Client: Which surface of my target, a glyoxalase from Bacilli, does this antibody Fv cover?

Target: MAFTKSIGLMLYVDDVQAEKNFWSAAGFVIVNESEMMGFDTFDMKPHAESTVTITVFAKEFIAQVSPEVLSNVPSVLFEVEEIEALQARISELTETCSPIAETPFKTFHFASPSGIYFAVKGL

Starting Fv: VH: EVQLVESGGGLVQPGGSLRLSCATSGFTFSNSWMSWVRQAPGKGLVWIGEVNPGGSIKNYTPSLKDQFTISRDNAKNTLYLQMNSLRAEDTAVYYCTRFPRFDPYTRQWENAYWGQGTLVTVSS VL: DIQMTQSPSSLSASVGDRVTITCRASQDINKLLNWYQQKPGKAPKLLIYYADKLESGVPSRFSGSGSGTDFTFTISSLQPEDIATYYCQQDYQRKYTFGQGTKLEIK

This is the structural model for those sequences.
Amino acid sequence: MAFTKSIGLMLYVDDVQAEKNFWSAAGFVIVNESEMMGFDTFDMKPHAESTVTITVFAKEFIAQVSPEVLSNVPSVLFEVEEIEALQARISELTETCSPIAETPFKTFHFASPSGIYFAVKGL
Amino acid sequence: EVQLVESGGGLVQPGGSLRLSCATSGFTFSNSWMSWVRQAPGKGLVWIGEVNPGGSIKNYTPSLKDQFTISRDNAKNTLYLQMNSLRAEDTAVYYCTRFPRFDPYTRQWENAYWGQGTLVTVSS
Amino acid sequence: DIQMTQSPSSLSASVGDRVTITCRASQDINKLLNWYQQKPGKAPKLLIYYADKLESGVPSRFSGSGSGTDFTFTISSLQPEDIATYYCQQDYQRKYTFGQGTKLEIK
Repeated sequence: MAFTKSIGLMLYVDDVQAEKNFWSAAGFVIVNESEMMGFDTFDMKPHAESTVTITVFAKEFIAQVSPEVLSNVPSVLFEVEEIEALQARISELTETCSPIAETPFKTFHFASPSGIYFAVKGL
Repeated sequence: EVQLVESGGGLVQPGGSLRLSCATSGFTFSNSWMSWVRQAPGKGLVWIGEVNPGGSIKNYTPSLKDQFTISRDNAKNTLYLQMNSLRAEDTAVYYCTRFPRFDPYTRQWENAYWGQGTLVTVSS
Repeated sequence: DIQMTQSPSSLSASVGDRVTITCRASQDINKLLNWYQQKPGKAPKLLIYYADKLESGVPSRFSGSGSGTDFTFTISSLQPEDIATYYCQQDYQRKYTFGQGTKLEIK
């Protein structure tokens, strides 16, 4: 028995459109957009060739149909080649963007519009 | 083929107890929320309660929660209903069911399933 | 608890007739409303979920509509095998209540 290379993550957010705008501006690839039961949803990838897909659902929708999963929040570390350039870009999108910490390796963190924190590591 | 088969019904005196079983096959029981529903003769349907896949979360109709306990054995693909302090008004057909449920991982609504029911008669 | 009120309690209709049953919720339940058919001596069968979506294998003559508090179930052309009691059921936030049922008979 073997897992494939693919991983799906679920992100539950207050404002799906705000989330989409933020991640698109941060450089994410928006791949699938649809509507489920009157609620917008989309998929995104950090890179077009990534085998990791993040699916974004409205909290309000999930609260109504599957409330047991609302407390599941993924903790995600992204990797980037040009960490200074990305930090500069994200710092223009949100006040939550931290400076780059140098030790033990270059990192920074930020929150998406929903208040969920993500971290970035440099190559 | 999906099957839900209730058993353990029968005649019981007021104040008595019964444990109903529901043997399931044809679907992944261990991944499903499961429910019990009852229907008194000539009356409508009343939801009793549910249990999550792991068995740790149980929700009940408030007026029934002190009288009924739902449990499950995932190794046996079996759902249980413990009924205590039974009264004449608890006379009903008791159904094992899975309600439609949205699965965010598959983006599909799960199919509904119902057993054929088991009759519980509370009478002296 | 969310109370579900069905109307009418019973009705008779002829084969080929259009049949309409209504269901009203005591509060806004969005579209989290299901419709069931129960034939005499049988378990209930799901026909419609999420107010207007047809369960797999259910004939297209059955339909549902509505949102919020007011919901409608329709049989476009009544067939002899549609003799049953019909129930609405809400599943808003995983809380389940049923309407009292509508008994449908063929003239």

Consultant: It covers the helical stretch from Glu60 to Val69 and a neighbouring, largely hydrophobic patch that includes Met10, Met36, Met37 and Phe57. All structures and effects discussed here are computed, not measured. H: and L: mark the antibody's heavy and light chains, each numbered sequentially; target residues have no prefix.

Client: What does L:Gln93→Arg do?

Consultant: This CDR-L3 glutamine shares a backbone-to-backbone hydrogen bond with Gln64. The substitution is expected to enhance affinity. Arginine keeps that bond, rests against Ala63 and forms a salt bridge with Glu60, while L:Asn30 gains a hydrogen bond to the Met37 backbone. The charge pairing probably helps. This variant becomes the template, the design on which further substitutions are made.

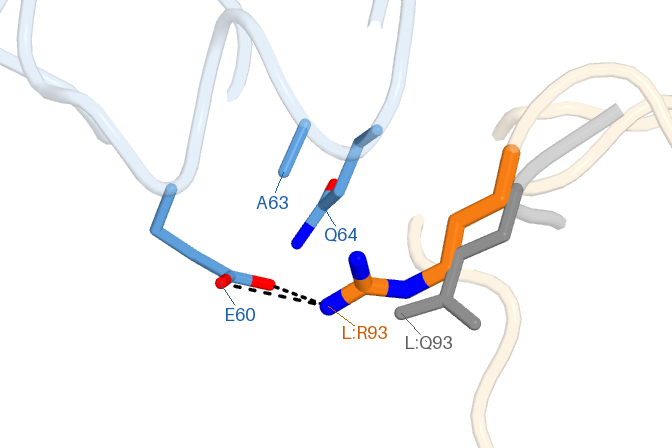
L:Gln93→Arg beside Glu60, Ala63 and Gln64, with the old side chain gray, the new one orange and target residues blue. In every panel, a dashed line is a polar contact in that particular model; the text counts only contacts that most of the models share.

Client: And next door, L:Arg94→Tyr?

Consultant: That arginine lies against Pro67. Tyrosine is expected to reduce affinity sharply. The antibody cannot be placed reliably, so there are no contacts to explain why.

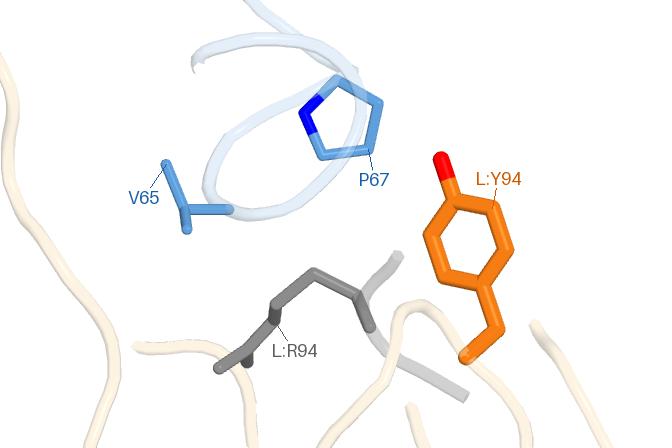
L:Arg94→Tyr near Val65 and Pro67.

Client: What about L:Asp91→Lys?

Consultant: The aspartate only grazes Gln64. A large reduction in affinity is expected, with no dependable binding arrangement. Reversing the charge may disturb the antibody's own loops, though that is conjecture.

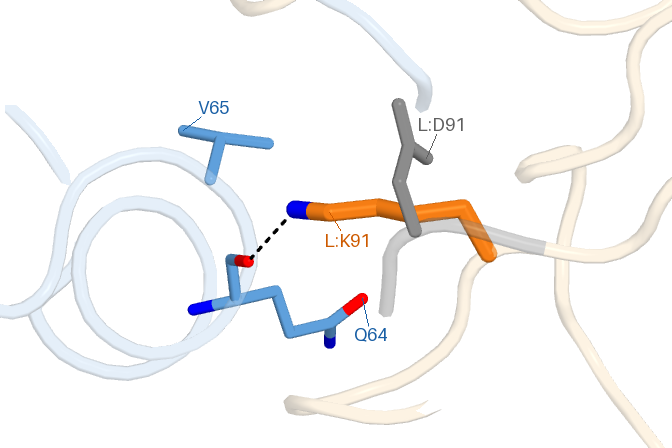
L:Asp91→Lys near Gln64 and Val65.

Client: How does H:Pro104→Phe fare?

Consultant: This CDR-H3 proline touches Phe57 and Ser66. Phenylalanine is expected to enhance affinity greatly, and it enters the template. Its ring keeps both partners and also reaches Tyr12, Phe61, Ile62 and Val69, apparently filling a hydrophobic pocket that proline leaves partly empty. Elsewhere, H:Ile57 meets Glu68 and H:Arg107 hydrogen-bonds to Ser34.

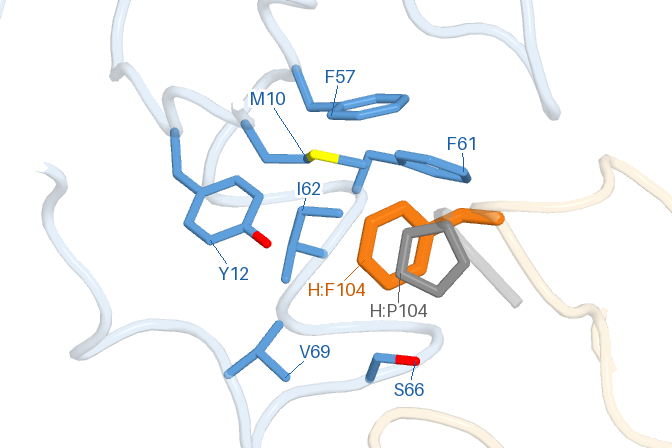
H:Pro104→Phe among Tyr12, Phe57, Phe61, Ile62, Ser66 and Val69.

Client: What of H:Trp33→Ile/H:Tyr105→Met/H:Arg107→Phe/L:Arg94→Tyr?

Consultant: H:Trp33 contacts Glu68, H:Tyr105 Met10, H:Arg107 both Ser34 and Met36, and L:Arg94 Pro67. Together the substitutions are expected to reduce affinity severely, and no trustworthy complex emerges. L:Arg94→Tyr is damaging alone and could be enough, so the others cannot be judged.

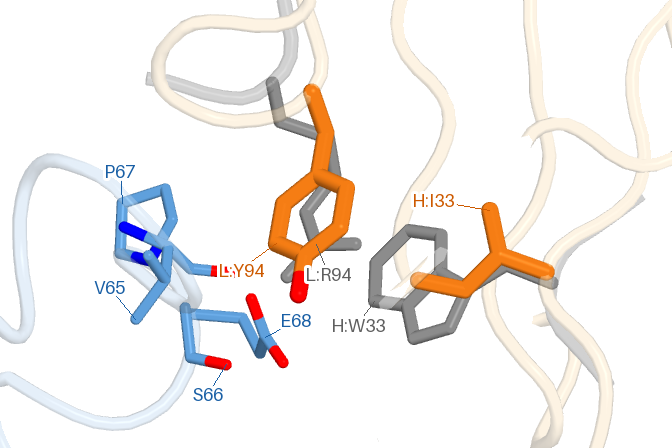
L:Arg94→Tyr/H:Trp33→Ile laid onto the template's pose, near Pro67 and Glu68.

Client: And H:Phe102→Trp/L:Tyr50→Asp/L:Tyr92→Lys/L:Arg93→Ile?

Consultant: H:Phe102 sits against Met36, Met37 and Phe61, and L:Tyr50 against Met37. L:Tyr92 and L:Arg93 both engage Glu60 and Gln64, the arginine also touching Ala63. This set is expected to reduce affinity greatly.

The tryptophan adds Val65, the aspartate stays on Met37, and the lysine pairs with Glu60 but leaves Gln64. Isoleucine retains only a backbone bond to Gln64, while H:Trp33 and H:Ile57 come away from Glu68. Losing the arginine's contacts and putting a charge against methionine are plausible costs, but neither is isolated.

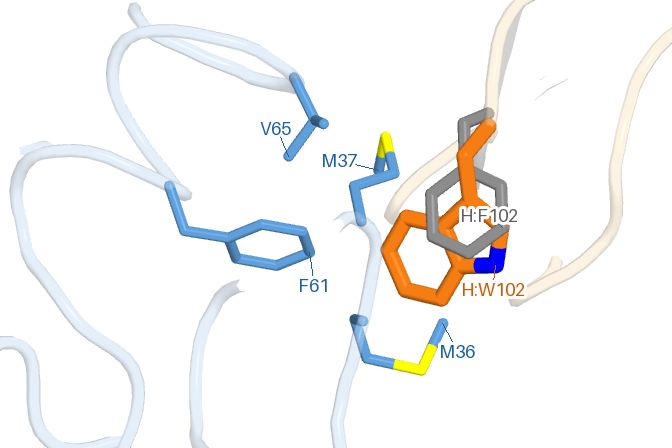
H:Phe102→Trp with Met36, Met37, Phe61 and Val65.

Client: What happens with H:Trp33→Asn/H:Ile57→Tyr/H:Arg107→Tyr/L:Arg93→Val?

Consultant: The first two positions touch Glu68. H:Arg107 holds Ser34 and Met36, and L:Arg93 holds Glu60, Ala63 and Gln64. Expected affinity falls steeply, and the binding geometry is uncertain. Valine cannot form the Glu60 salt bridge, which may be part of the cause.

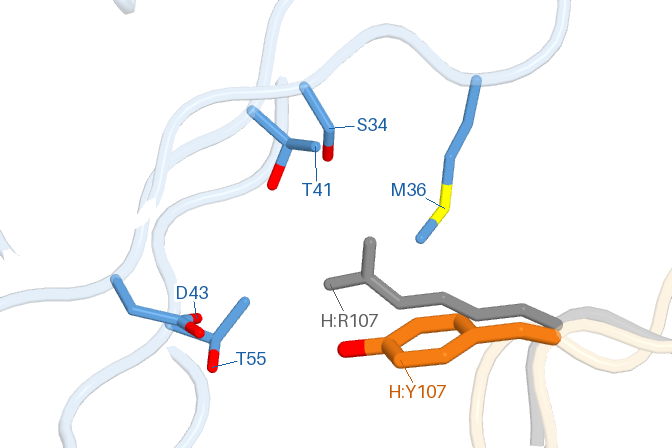
H:Arg107→Tyr near Ser34, Met36 and Asp43.

Client: How about L:Arg94→Gly?

Consultant: This removes the side chain lying on Pro67, and is expected to reduce affinity. Glycine makes no lasting target contact. Nearby contacts shift too: L:Asn30 loses a hydrogen bond to Gln64, and L:Tyr92 one to Glu60. Since tyrosine also fares poorly here, arginine's long, flexible, charged side chain may support the loop in a way that bulk alone cannot.

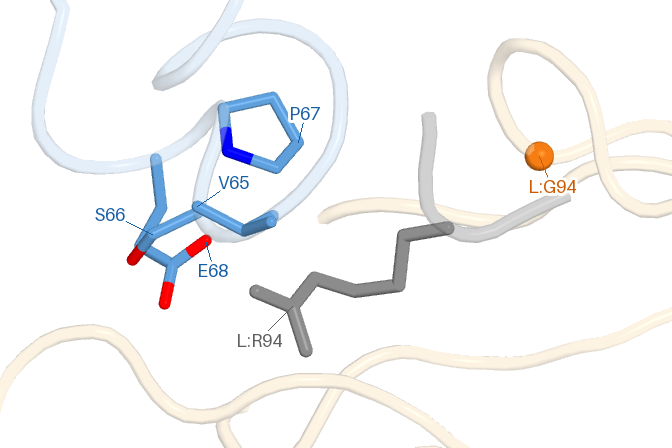
L:Arg94→Gly beside Val65, Ser66, Pro67 and Glu68.

Client: And H:Phe102→Lys/L:Asn30→Asp/L:Leu32→Ile/L:Tyr92→Glu?

Consultant: H:Phe102 covers Met36, Met37 and Phe61. L:Asn30 and L:Leu32 each span Met37 and Gln64, while L:Tyr92 spans Glu60 and Gln64. The combination is expected to reduce affinity drastically, leaving no credible placement. Lysine on a hydrophobic patch and glutamate near Glu60 both look unfavorable, though their shares are unknown.

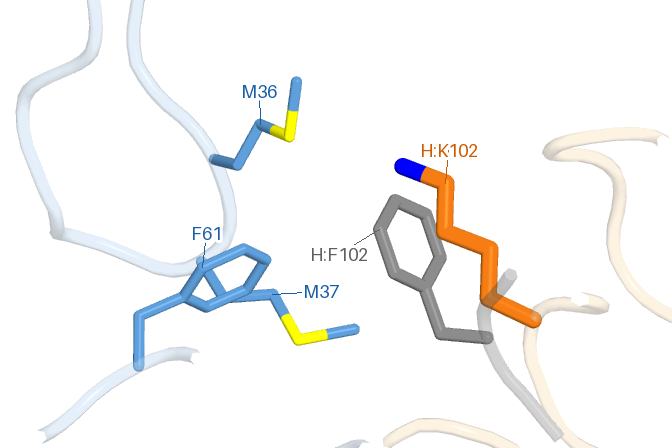
H:Phe102→Lys laid onto the template's pose, with Met36, Met37 and Phe61.

Client: What about H:Phe99→Met/H:Tyr105→Pro/H:Trp109→Pro/L:Arg94→Gly?

Consultant: H:Phe99 has no regular target partner; the others touch Met10, Met37 and Pro67, respectively. A major reduction in affinity is predicted, and the complex is too uncertain to read. Two prolines could distort CDR-H3 while removing aromatic contacts, and the glycine is already unfavorable alone.

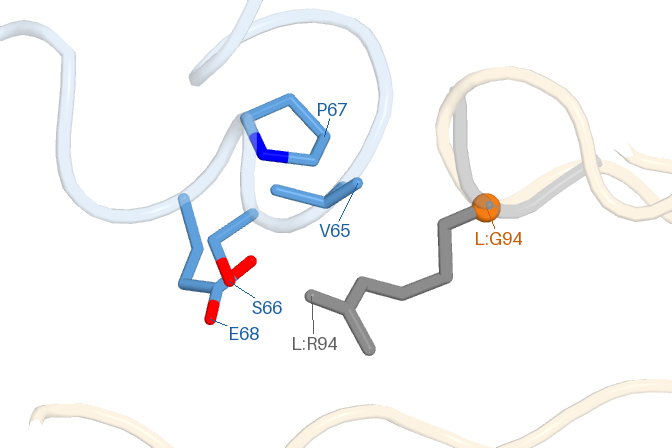
L:Arg94→Gly laid onto the template's pose, near Val65 and Pro67.

Client: What does L:Asn30→Ser do?

Consultant: This CDR-L1 asparagine hydrogen-bonds to Gln64 and the Met37 backbone. Serine is expected to reduce affinity. It merely brushes Gln64, probably because its shorter side chain cannot bridge the two partners as the amide does.

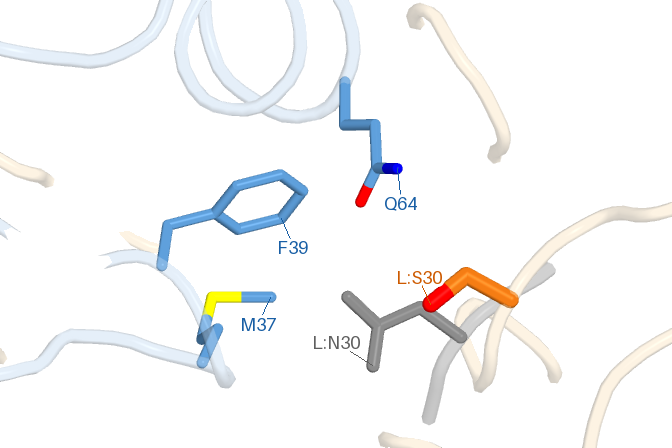
L:Asn30→Ser with Met37, Phe39 and Gln64.

Client: And H:Phe99→Met/H:Thr106→Asn/H:Gln108→Glu/H:Asn111→Arg?

Consultant: None of these CDR-H3 residues consistently touches the target. Changing them together is expected to enhance affinity, and all four substitutions join the template. The new residues make no stable target contact either, although H:Phe102 picks up Val65. An effect on loop shape is possible, but the contacts explain little, and no single substitution can take the credit.

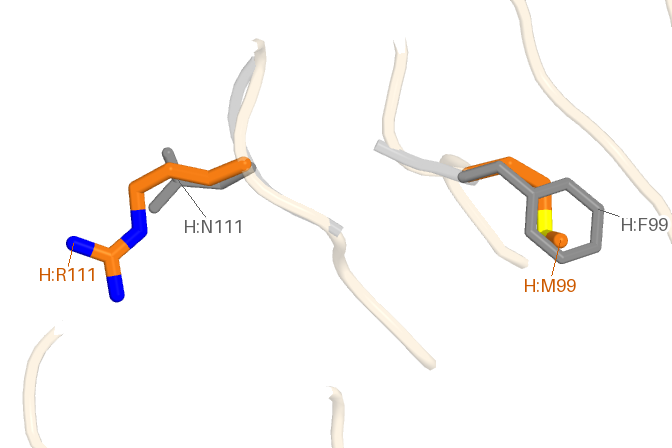
H:Phe99→Met/H:Asn111→Arg, with no target residue close enough to draw.

Client: How does H:Arg101→Leu/H:Tyr105→Phe/H:Arg107→Lys/L:Tyr92→Phe compare?

Consultant: H:Arg101 forms a salt bridge with Glu68 and a hydrogen bond with Ser66. H:Tyr105 touches Met10, H:Arg107 Ser34 and Met36, and L:Tyr92 Glu60 and Gln64. These substitutions are expected to reduce affinity heavily, with no reliable structure to inspect. Lost polar bonds may contribute: leucine cannot pair with Glu68, and phenylalanine has no hydroxyl to offer Glu60.

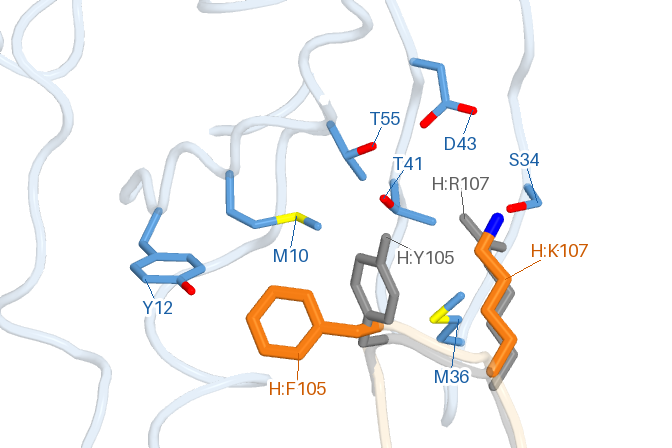
H:Arg107→Lys/H:Tyr105→Phe near Met10, Ser34, Met36 and Asp43.

Client: What about L:Tyr92→Arg alone?

Consultant: The tyrosine hydrogen-bonds to Glu60 and leans on Gln64. Arginine is expected to reduce affinity sharply. It hardly reaches Gln64 and does not pair with Glu60, while L:Arg93 loses its own salt bridge there. A third consecutive arginine may unsettle the loop, where the aromatic ring seems to fit well.

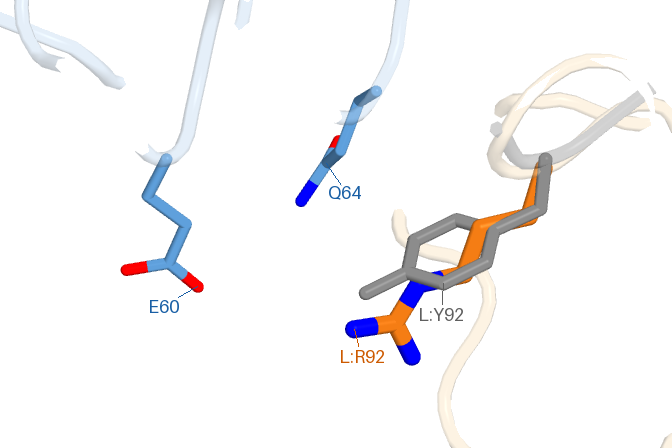
L:Tyr92→Arg beside Glu60 and Gln64.

Client: And H:Phe104→Thr?

Consultant: The ring sits among Tyr12, Phe57, Phe61, Ile62, Ser66 and Val69. Predicted affinity drops a long way. Threonine only skims the pocket, and H:Arg101 loses its bond to Ser66. H:Arg107 gains a salt bridge with Asp43, but that apparently cannot make up for an underfilled pocket.

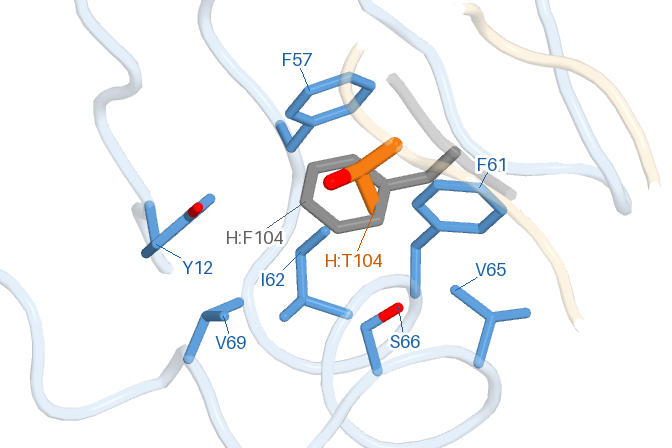
H:Phe104→Thr among Tyr12, Phe57, Phe61, Ile62, Ser66 and Val69.

Client: What of H:Phe104→Tyr/L:Tyr50→Pro/L:Asp91→Tyr/L:Tyr92→Lys?

Consultant: H:Phe104 occupies that pocket, L:Tyr50 touches Met37, L:Asp91 grazes Gln64, and L:Tyr92 engages Glu60 and Gln64. The set is expected to reduce affinity greatly. H:Tyr104 hydrogen-bonds to Ser66 but loses Tyr12 and Phe61. The proline leaves Met37, L:Tyr91 remains marginal, and the lysine gives up Glu60. The pocket may disfavor a hydroxyl, but the light-chain changes could equally be responsible.

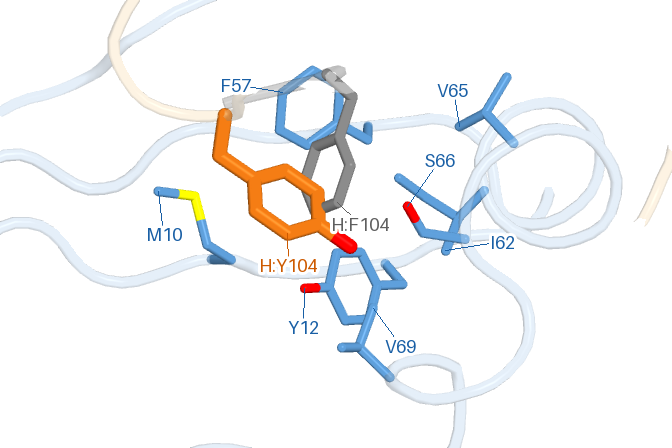
H:Phe104→Tyr with Tyr12, Phe57, Ile62, Ser66 and Val69.

Client: Which design comes out best overall?

Consultant: The template carrying H:Phe99→Met/H:Pro104→Phe/H:Thr106→Asn/H:Gln108→Glu/H:Asn111→Arg/L:Gln93→Arg. Together these are expected to enhance affinity greatly over the starting Fv, and the interface is confidently predicted.

Its sequence: VH: EVQLVESGGGLVQPGGSLRLSCATSGFTFSNSWMSWVRQAPGKGLVWIGEVNPGGSIKNYTPSLKDQFTISRDNAKNTLYLQMNSLRAEDTAVYYCTRMPRFDFYNREWERAYWGQGTLVTVSS VL: DIQMTQSPSSLSASVGDRVTITCRASQDINKLLNWYQQKPGKAPKLLIYYADKLESGVPSRFSGSGSGTDFTFTISSLQPEDIATYYCQQDYRRKYTFGQGTKLEIK

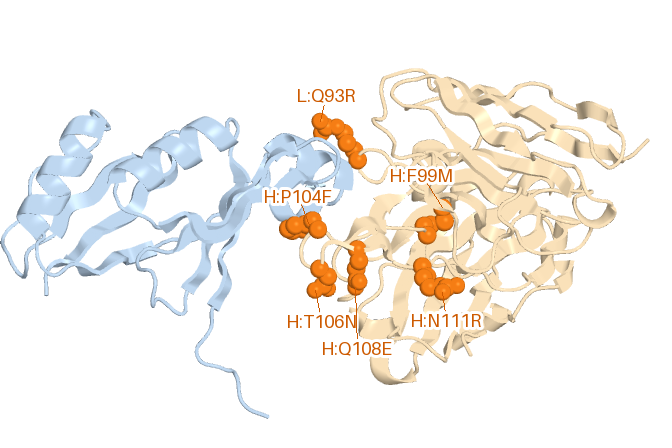
The whole final complex, with the target pale blue, the binder pale orange and side chains that differ from the start as orange spheres.

Client: So what does this target want from a binder?

Consultant: Above all, the predictions favor a large hydrophobic ring, H:Phe104, in the pocket around Phe57, Phe61 and Ile62. Along the helical stretch, they favor positively charged L:Arg93 at Glu60, aromatic, hydrogen-bonding L:Tyr92 beside it, and long L:Arg94 over Pro67. The amide of L:Asn30 suits the gap between Gln64 and Met37.

The modelled interface also has aromatic residues covering the methionines, notably H:Phe102, and H:Arg101 pairing with Glu68. Those positions change only in combinations, so their individual needs are less certain.

The predictions argue against a small residue in the pocket, shortening L:Asn30, or replacing L:Arg94 with glycine or tyrosine. They also favor precise placement of charge: a new positive side chain helps in place of L:Gln93, but is best avoided in place of L:Asp91 or L:Tyr92.